# A minibinder against a DUF1877 family protein from Chloroflexota

Target: MFTLHLETDTGQPCPYWFTETDSKLLCNYVFFEHLWQTGNDPDVIGMLKEHFGLDVEPMLKVASEDLRLEDWLAEGYGDEVEWHKQMEMNRAAWQFPQELVQCLQAFIQALDNSPDVFSRLDDSESYFLEGYFKQDLVDLLRMVEWARDSGVRYVRLSMG

Starting binder: SYKMRMKVFKQLQLLAFKLKETDDKEEEKAILEKIMDVLLEFRRYIEENDAEEDDVEFFEFNKKQFLKLVKKYEEKFGVEFPKEPLN

Computed backbone of the complex, before any changes:
Amino acid sequence: MFTLHLETDTGQPCPYWFTETDSKLLCNYVFFEHLWQTGNDPDVIGMLKEHFGLDVEPMLKVASEDLRLEDWLAEGYGDEVEWHKQMEMNRAAWQFPQELVQCLQAFIQALDNSPDVFSRLDDSESYFLEGYFKQDLVDLLRMVEWARDSGVRYVRLSMG
Amino acid sequence: SYKMRMKVFKQLQLLAFKLKETDDKEEEKAILEKIMDVLLEFRRYIEENDAEEDDVEFFEFNKKQFLKLVKKYEEKFGVEFPKEPLN
Repeated sequence: MFTLHLETDTGQPCPYWFTETDSKLLCNYVFFEHLWQTGNDPDVIGMLKEHFGLDVEPMLKVASEDLRLEDWLAEGYGDEVEWHKQMEMNRAAWQFPQELVQCLQAFIQALDNSPDVFSRLDDSESYFLEGYFKQDLVDLLRMVEWARDSGVRYVRLSMG
Repeated sequence: SYKMRMKVFKQLQLLAFKLKETDDKEEEKAILEKIMDVLLEFRRYIEENDAEEDDVEFFEFNKKQFLKLVKKYEEKFGVEFPKEPLN
């Protein structure tokens, strides 16, 4: 698995972390499952977006590791065209902390107001049914609020 | 290993993007075949090396997502995709 973590434009390390899943399941459901989505069948995040009318894009802007081209080629991650595409996606993932704060707050409030929203899922979705998803959002919100309050101008979600 | 998972991820990401850009039956089939080849190569890596729990979990997650894509492809075009190598 990969983890989802918060980067800051200052490189200042965040003193908080995830309390339950180490963000592994959040990374799966925010980034990887959405990556695989095709057609009109929404993933769980897409279902929640539609159900609550939420702007989820700040959570979906996920970077992966910035690498120099020579390191990218040496690791065998792809060719130079693919490297340029990834670096552009990484650059585009930077956002104001308040954008991500507002997204997370709206999502958490919607879940608080509709505690039965996950009753439509089958029992195999324990990440959602047992409240781990909501807890991961709460933990991430704390991290982004710390960045905002510490004077960080830009944050980026990154997988790694 | 982390490096192997990242390499597999980059290959899958590229193929997922290409799949979203096409509605052609034969092109979709070719892309799905490439995705399966990436997954089979990663499974061989896991079987032949001192794999981490994170490697196995990453494989199983992406296998599950791939089989969902195959089912959608079969329904869309009314055909069967040969996925038996992953079984």

All structures and binding outcomes here are computed, and none comes from an experiment.

## Contacts with target F32, E82 and K24

The first variant is F61M, in the binder's third helix, where the phenylalanine rests against target N28, F32 and E33. Predicted binding is unchanged, and the starting sequence remains the working design. The methionine keeps N28 and F32 and trades E33 for target M1. Nearby, binder Q65 gains a hydrogen bond to E33, while binder D54 stops packing on M1. A flexible hydrophobic chain seems an adequate substitute for the ring.

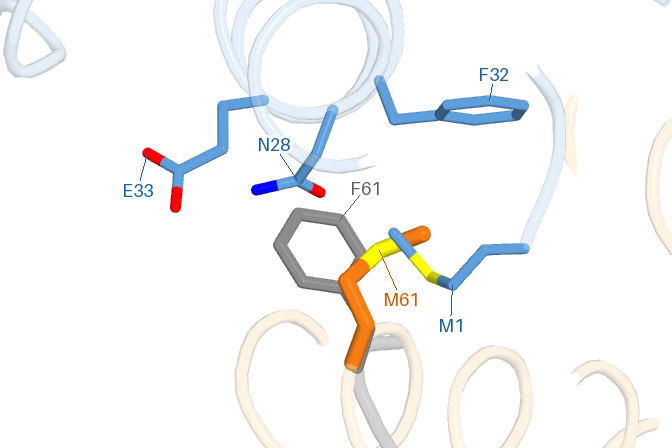
F61M beside target M1, N28, F32 and E33, with the old side chain in gray, the new one in orange and target residues in blue. The close-ups each come from a single predicted structure, whose polar contacts are dashed; the text follows the consensus of the predictions, so the two can differ.

L14Q replaces a leucine in the first helix that lies against target E82. The edit makes no appreciable difference to predicted binding and is set aside. Glutamine packs on E82 too, so a polar group of similar bulk apparently offers no advantage beside this acid.

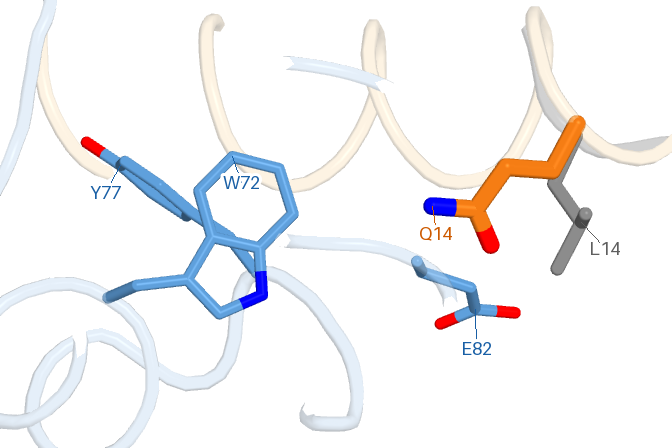
L14Q with target W72, Y77 and E82.

D54Q alters a third-helix aspartate that forms a salt bridge with target K24, packs on target M1 and shares a backbone hydrogen bond with it. This edit is predicted to destabilize the complex, so D54 stays. Glutamine retains only the backbone bond. Binder E57 takes over the pairing with K24, and binder N62 packs on target W36, but these gains do not appear to make up for the aspartate.

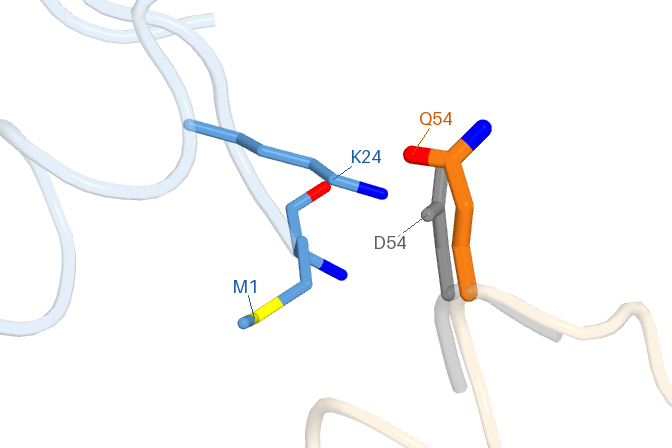
D54Q with target M1 and K24.

L14A cuts the leucine against target E82 back to a methyl group. Predicted binding is improved, and this variant becomes the working design. The alanine only grazes E82, but binder Q13 now hydrogen-bonds to target Q86, and binder K64 forms a salt bridge with target E125. Since glutamine brought no benefit here, size is the likelier explanation than polarity: a small residue may let the binder settle where other side chains can reach their partners.

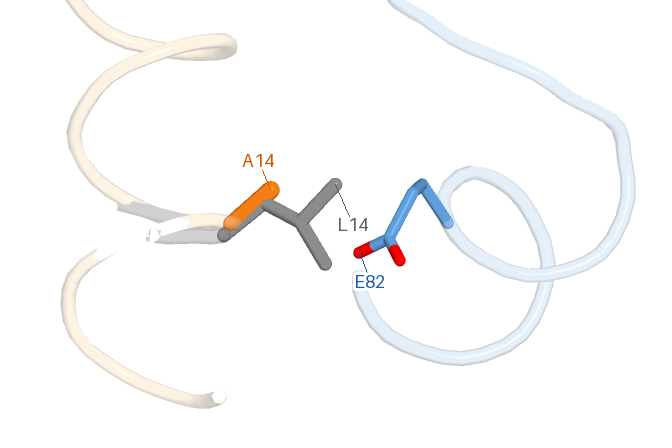
L14A with target E82.

## Along the binder's first helix

E21R reverses the charge of a residue that has no persistent contact with the target. It is predicted to impair binding and is dropped. The arginine finds no lasting partner either. Binder E57 pairs with target K24, but binder Q13 loses its bond to target Q86 and binder F17 leaves target L35. Direct contacts at position 21 do not explain this, although repulsion from the nearby target K85 is plausible.

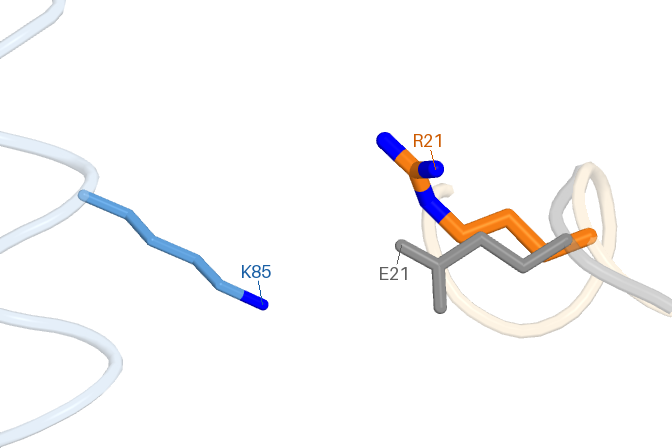
E21R with target K85.

F9K puts a charge in place of a ring nestled among target F2, F31, F32 and M159. Predicted binding is reduced, and the working design keeps F9. The lysine touches the same residues and hydrogen-bonds to target Q86, while binder Q13 loses its own bond to Q86. The similar contacts probably hide a cost, because an amine gives up favorable interactions with water on entering such a nonpolar pocket.

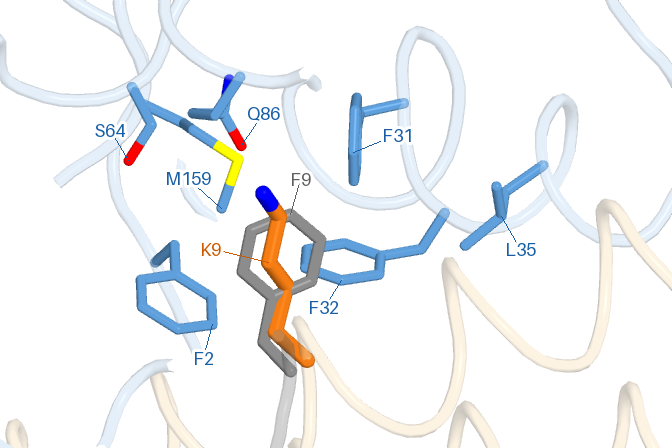
F9K with target F2, F31, F32, L35, S64, Q86 and M159.

Binder L12 leans on target W36, and L12Y makes it aromatic. The variant is predicted to destabilize the complex and is not kept. Tyrosine still reaches W36, but binder Q13 comes away from target L35, and binder A16 from both L35 and W36. The larger ring likely props this stretch of helix off the surface.

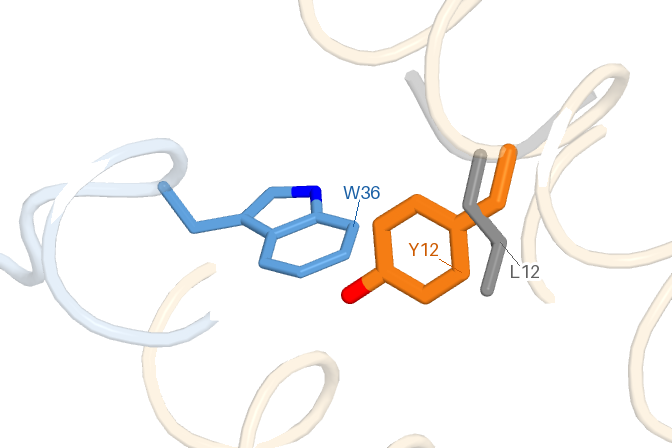
L12Y with target W36.

F9W enlarges the ring in the pocket of target F2, F31, F32 and M159. Predicted binding stays about level, so F9 remains. Tryptophan holds the three phenylalanines and exchanges M159 for target L35, which binder A16 no longer touches. Taken with the lysine result, this suggests that the pocket needs nonpolar character and has some latitude on size.

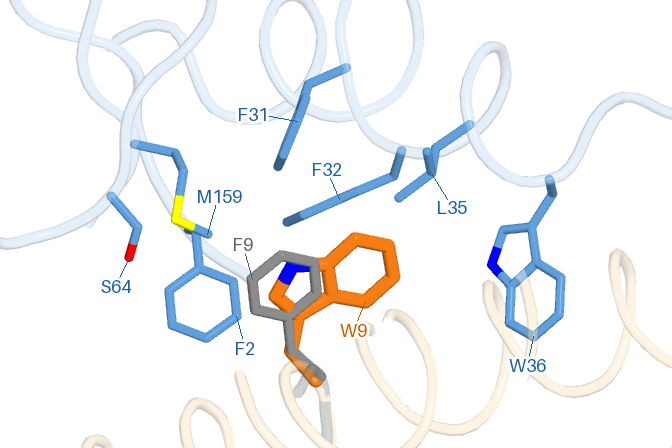
F9W with target F2, F31, F32, L35, W36, S64 and M159.

## The third helix at target T38 and K24

L69A trims a leucine that spans target W36 and T38. Predicted binding is essentially the same, and the edit is left behind. Alanine keeps W36 and gives up T38, while binder F66 comes into contact with W36 and binder A16 loses it. Either the T38 contact is worth little or the repacking offsets its loss.

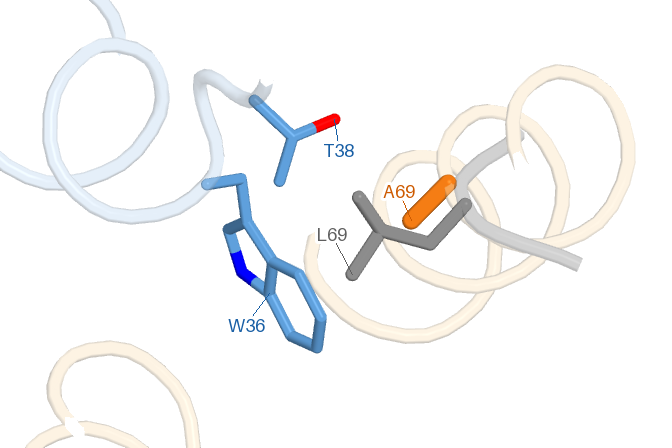
L69A with target W36 and T38.

D54K places a positive charge where the aspartate pairs with target K24 and packs on target M1. The change is predicted to impair binding, and D54 is retained. As with glutamine, only the backbone bond to M1 survives, and binder E57 picks up K24. A neutral and a positive replacement both fare worse, which points to the loss of the short acidic side chain more than to repulsion alone.

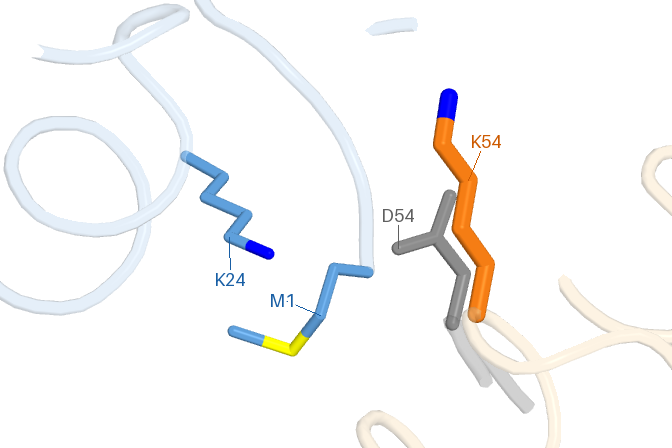
D54K with target M1 and K24.

## Around target W36

A16L extends a first-helix alanine that faces target L35 and W36. This edit is predicted to stabilize the complex, and the working design now carries L14A+A16L. Leucine packs on the same two residues, binder K20 adds a hydrogen bond to the backbone of target Q37, and binder F66 meets W36. The larger aliphatic chain probably fills space that alanine left open on this hydrophobic patch. The F66 contact is unlikely to be the whole explanation, since it also appeared with L69A.

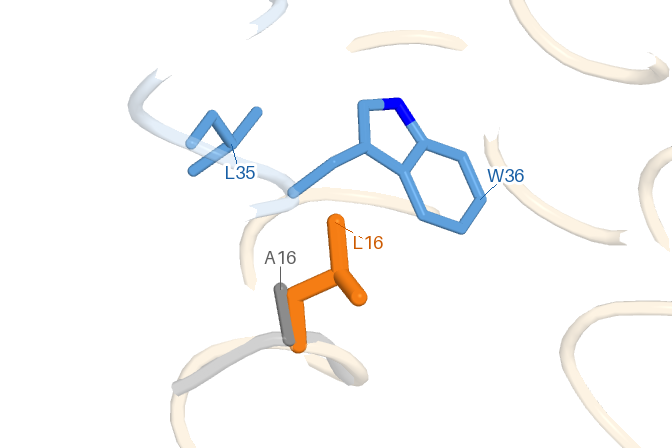
A16L with target L35 and W36.

In the third helix, Q65K replaces a glutamine lying against target W36. Predicted binding is unchanged, and the working design stays as it is. Lysine preserves that packing and forms a salt bridge with target E33, while binder K7 gains contact with target G76. An ion pair near the surface competes with water, which may be why this one brings no net gain.

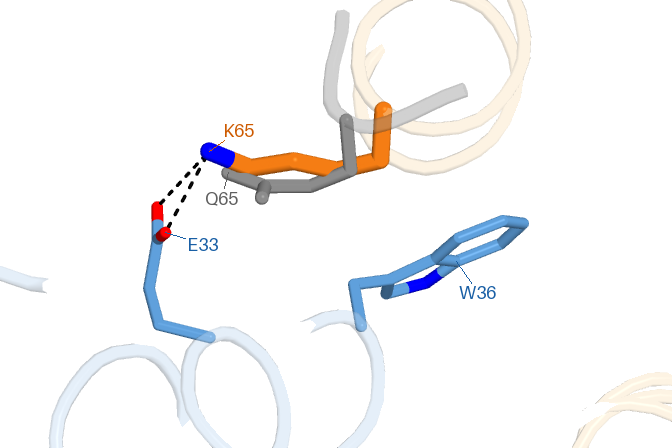
Q65K with target E33 and W36.

## The patch at target W72 and Y77

Binder K10 hydrogen-bonds to target S64 and Q86 and packs on target W72 and Y77, and K10F swaps it for an aromatic ring. Predicted binding holds steady, so the lysine stays. Phenylalanine packs against all of these partners without the hydrogen bonds. Added nonpolar contact may roughly balance the lost polar interactions.

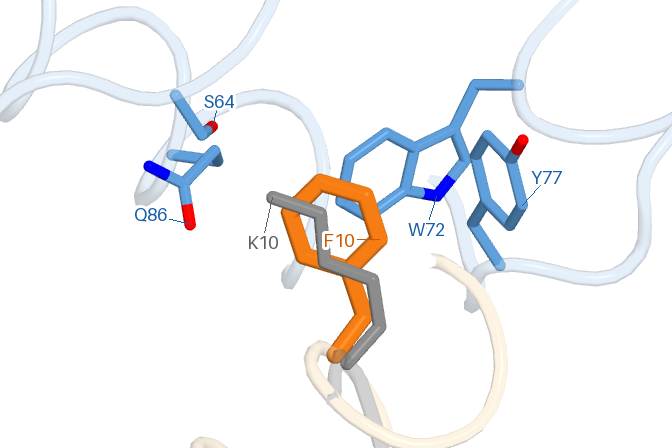
K10F with target S64, W72, Y77 and Q86.

K10I puts a shorter, branched chain in place of the same lysine between target S64, W72, Y77 and Q86. There is again no clear shift in predicted binding, and the edit is not adopted. Isoleucine touches only W72 and Q86, while binder F58 gains target M1. Both results suggest that the lysine's hydrogen bonds are replaceable, and that the contact with Y77 is not essential either.

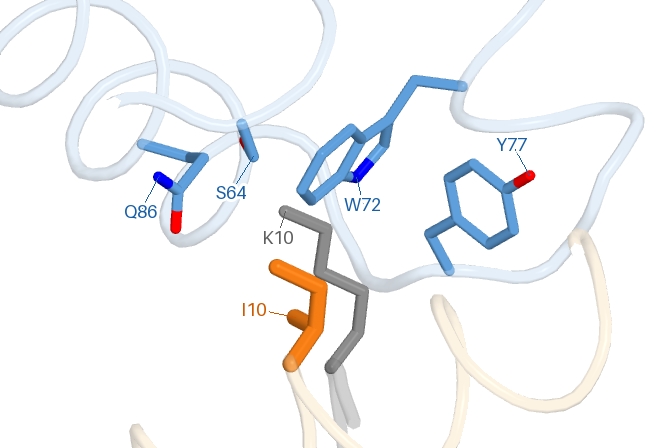
K10I with target S64, W72, Y77 and Q86.

## Around target F2 and F32

Y2W enlarges the binder's tyrosine that sits against target F2 and G160, near the two ends of the target chain. Predicted binding is about the same, and Y2 is kept. Tryptophan has the same partners, so either ring seems to serve. Farther along the helix, binder E21 forms a salt bridge with target K85. That brings no evident gain, but it fits the idea that arginine at 21 faced an unfavorable charge.

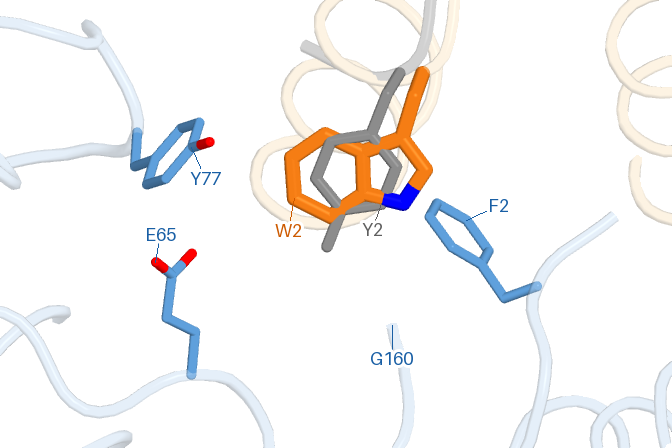
Y2W with target F2, E65, Y77 and G160.

F61M now goes into the L14A+A16L working design, where the ring still contacts target N28, F32 and E33. Once more predicted binding is unchanged, and F61 remains. This time methionine packs only on F32. As before, binder Q65 hydrogen-bonds to E33 and binder D54 stops packing on target M1. Covering F32 may be the main job of this position. The tolerated loss of the M1 packing also suggests that D54 matters chiefly for its charge.

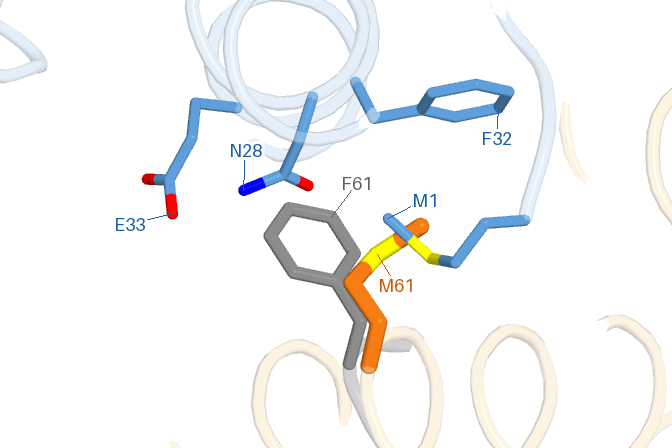
F61M with target M1, N28, F32 and E33.

F58H changes a third-helix ring that packs on target F2 and F32. Predicted binding shows no real change, and the edit is not carried forward. Histidine keeps both contacts, so a flat ring seems sufficient here even when it is smaller and more polar.

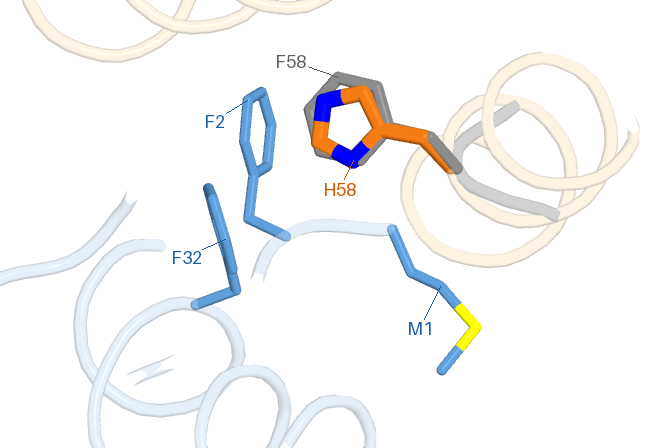
F58H with target M1, F2 and F32.

## What the target wants from a binder

The best design is L14A+A16L. Its predicted binding is far better than that of the starting binder, and its interface is modelled with confidence.

Final binder: SYKMRMKVFKQLQALLFKLKETDDKEEEKAILEKIMDVLLEFRRYIEENDAEEDDVEFFEFNKKQFLKLVKKYEEKFGVEFPKEPLN

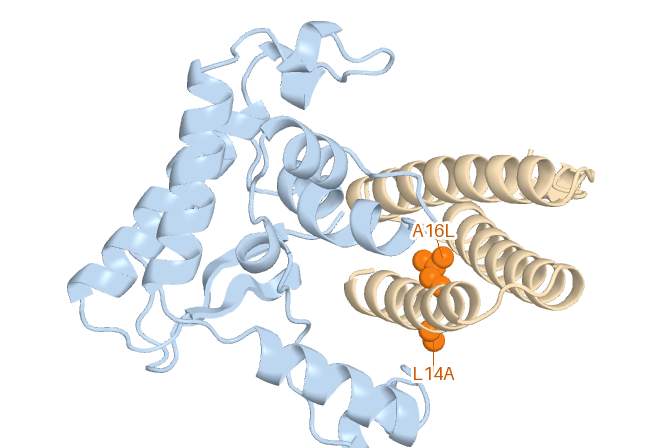
The final complex, with the target in pale blue, the binder in pale orange and the side chains that differ from the start as orange spheres.

The predictions favor a binder whose first and third helices cover the target's hydrophobic surface, from F2, F31 and F32 across to L35 and W36. Binder position 9 suits an aromatic ring, either phenylalanine or tryptophan. Along the first helix, size has to be matched site by site: leucine over alanine at 16, leucine over tyrosine at 12, and alanine over leucine or glutamine at 14, opposite target E82.

Among the polar residues, the predictions favor aspartate at binder position 54, paired with target K24, and glutamate over arginine at 21. Hydrogen bonds from binder Q13 to target Q86 and from binder K20 to the target backbone at L35 and Q37 accompany the best design, though neither residue was edited. Binder positions 2, 10, 58, 61, 65 and 69 accept the replacements tried without a predicted gain.

The changes to avoid, by these predictions, are a lysine in the aromatic pocket, a bulky ring at 12, a positive charge near target K85 and removal of the acid at 54. An added salt bridge does not by itself promise tighter predicted binding, and both gains come from adjusting the size of a nonpolar side chain.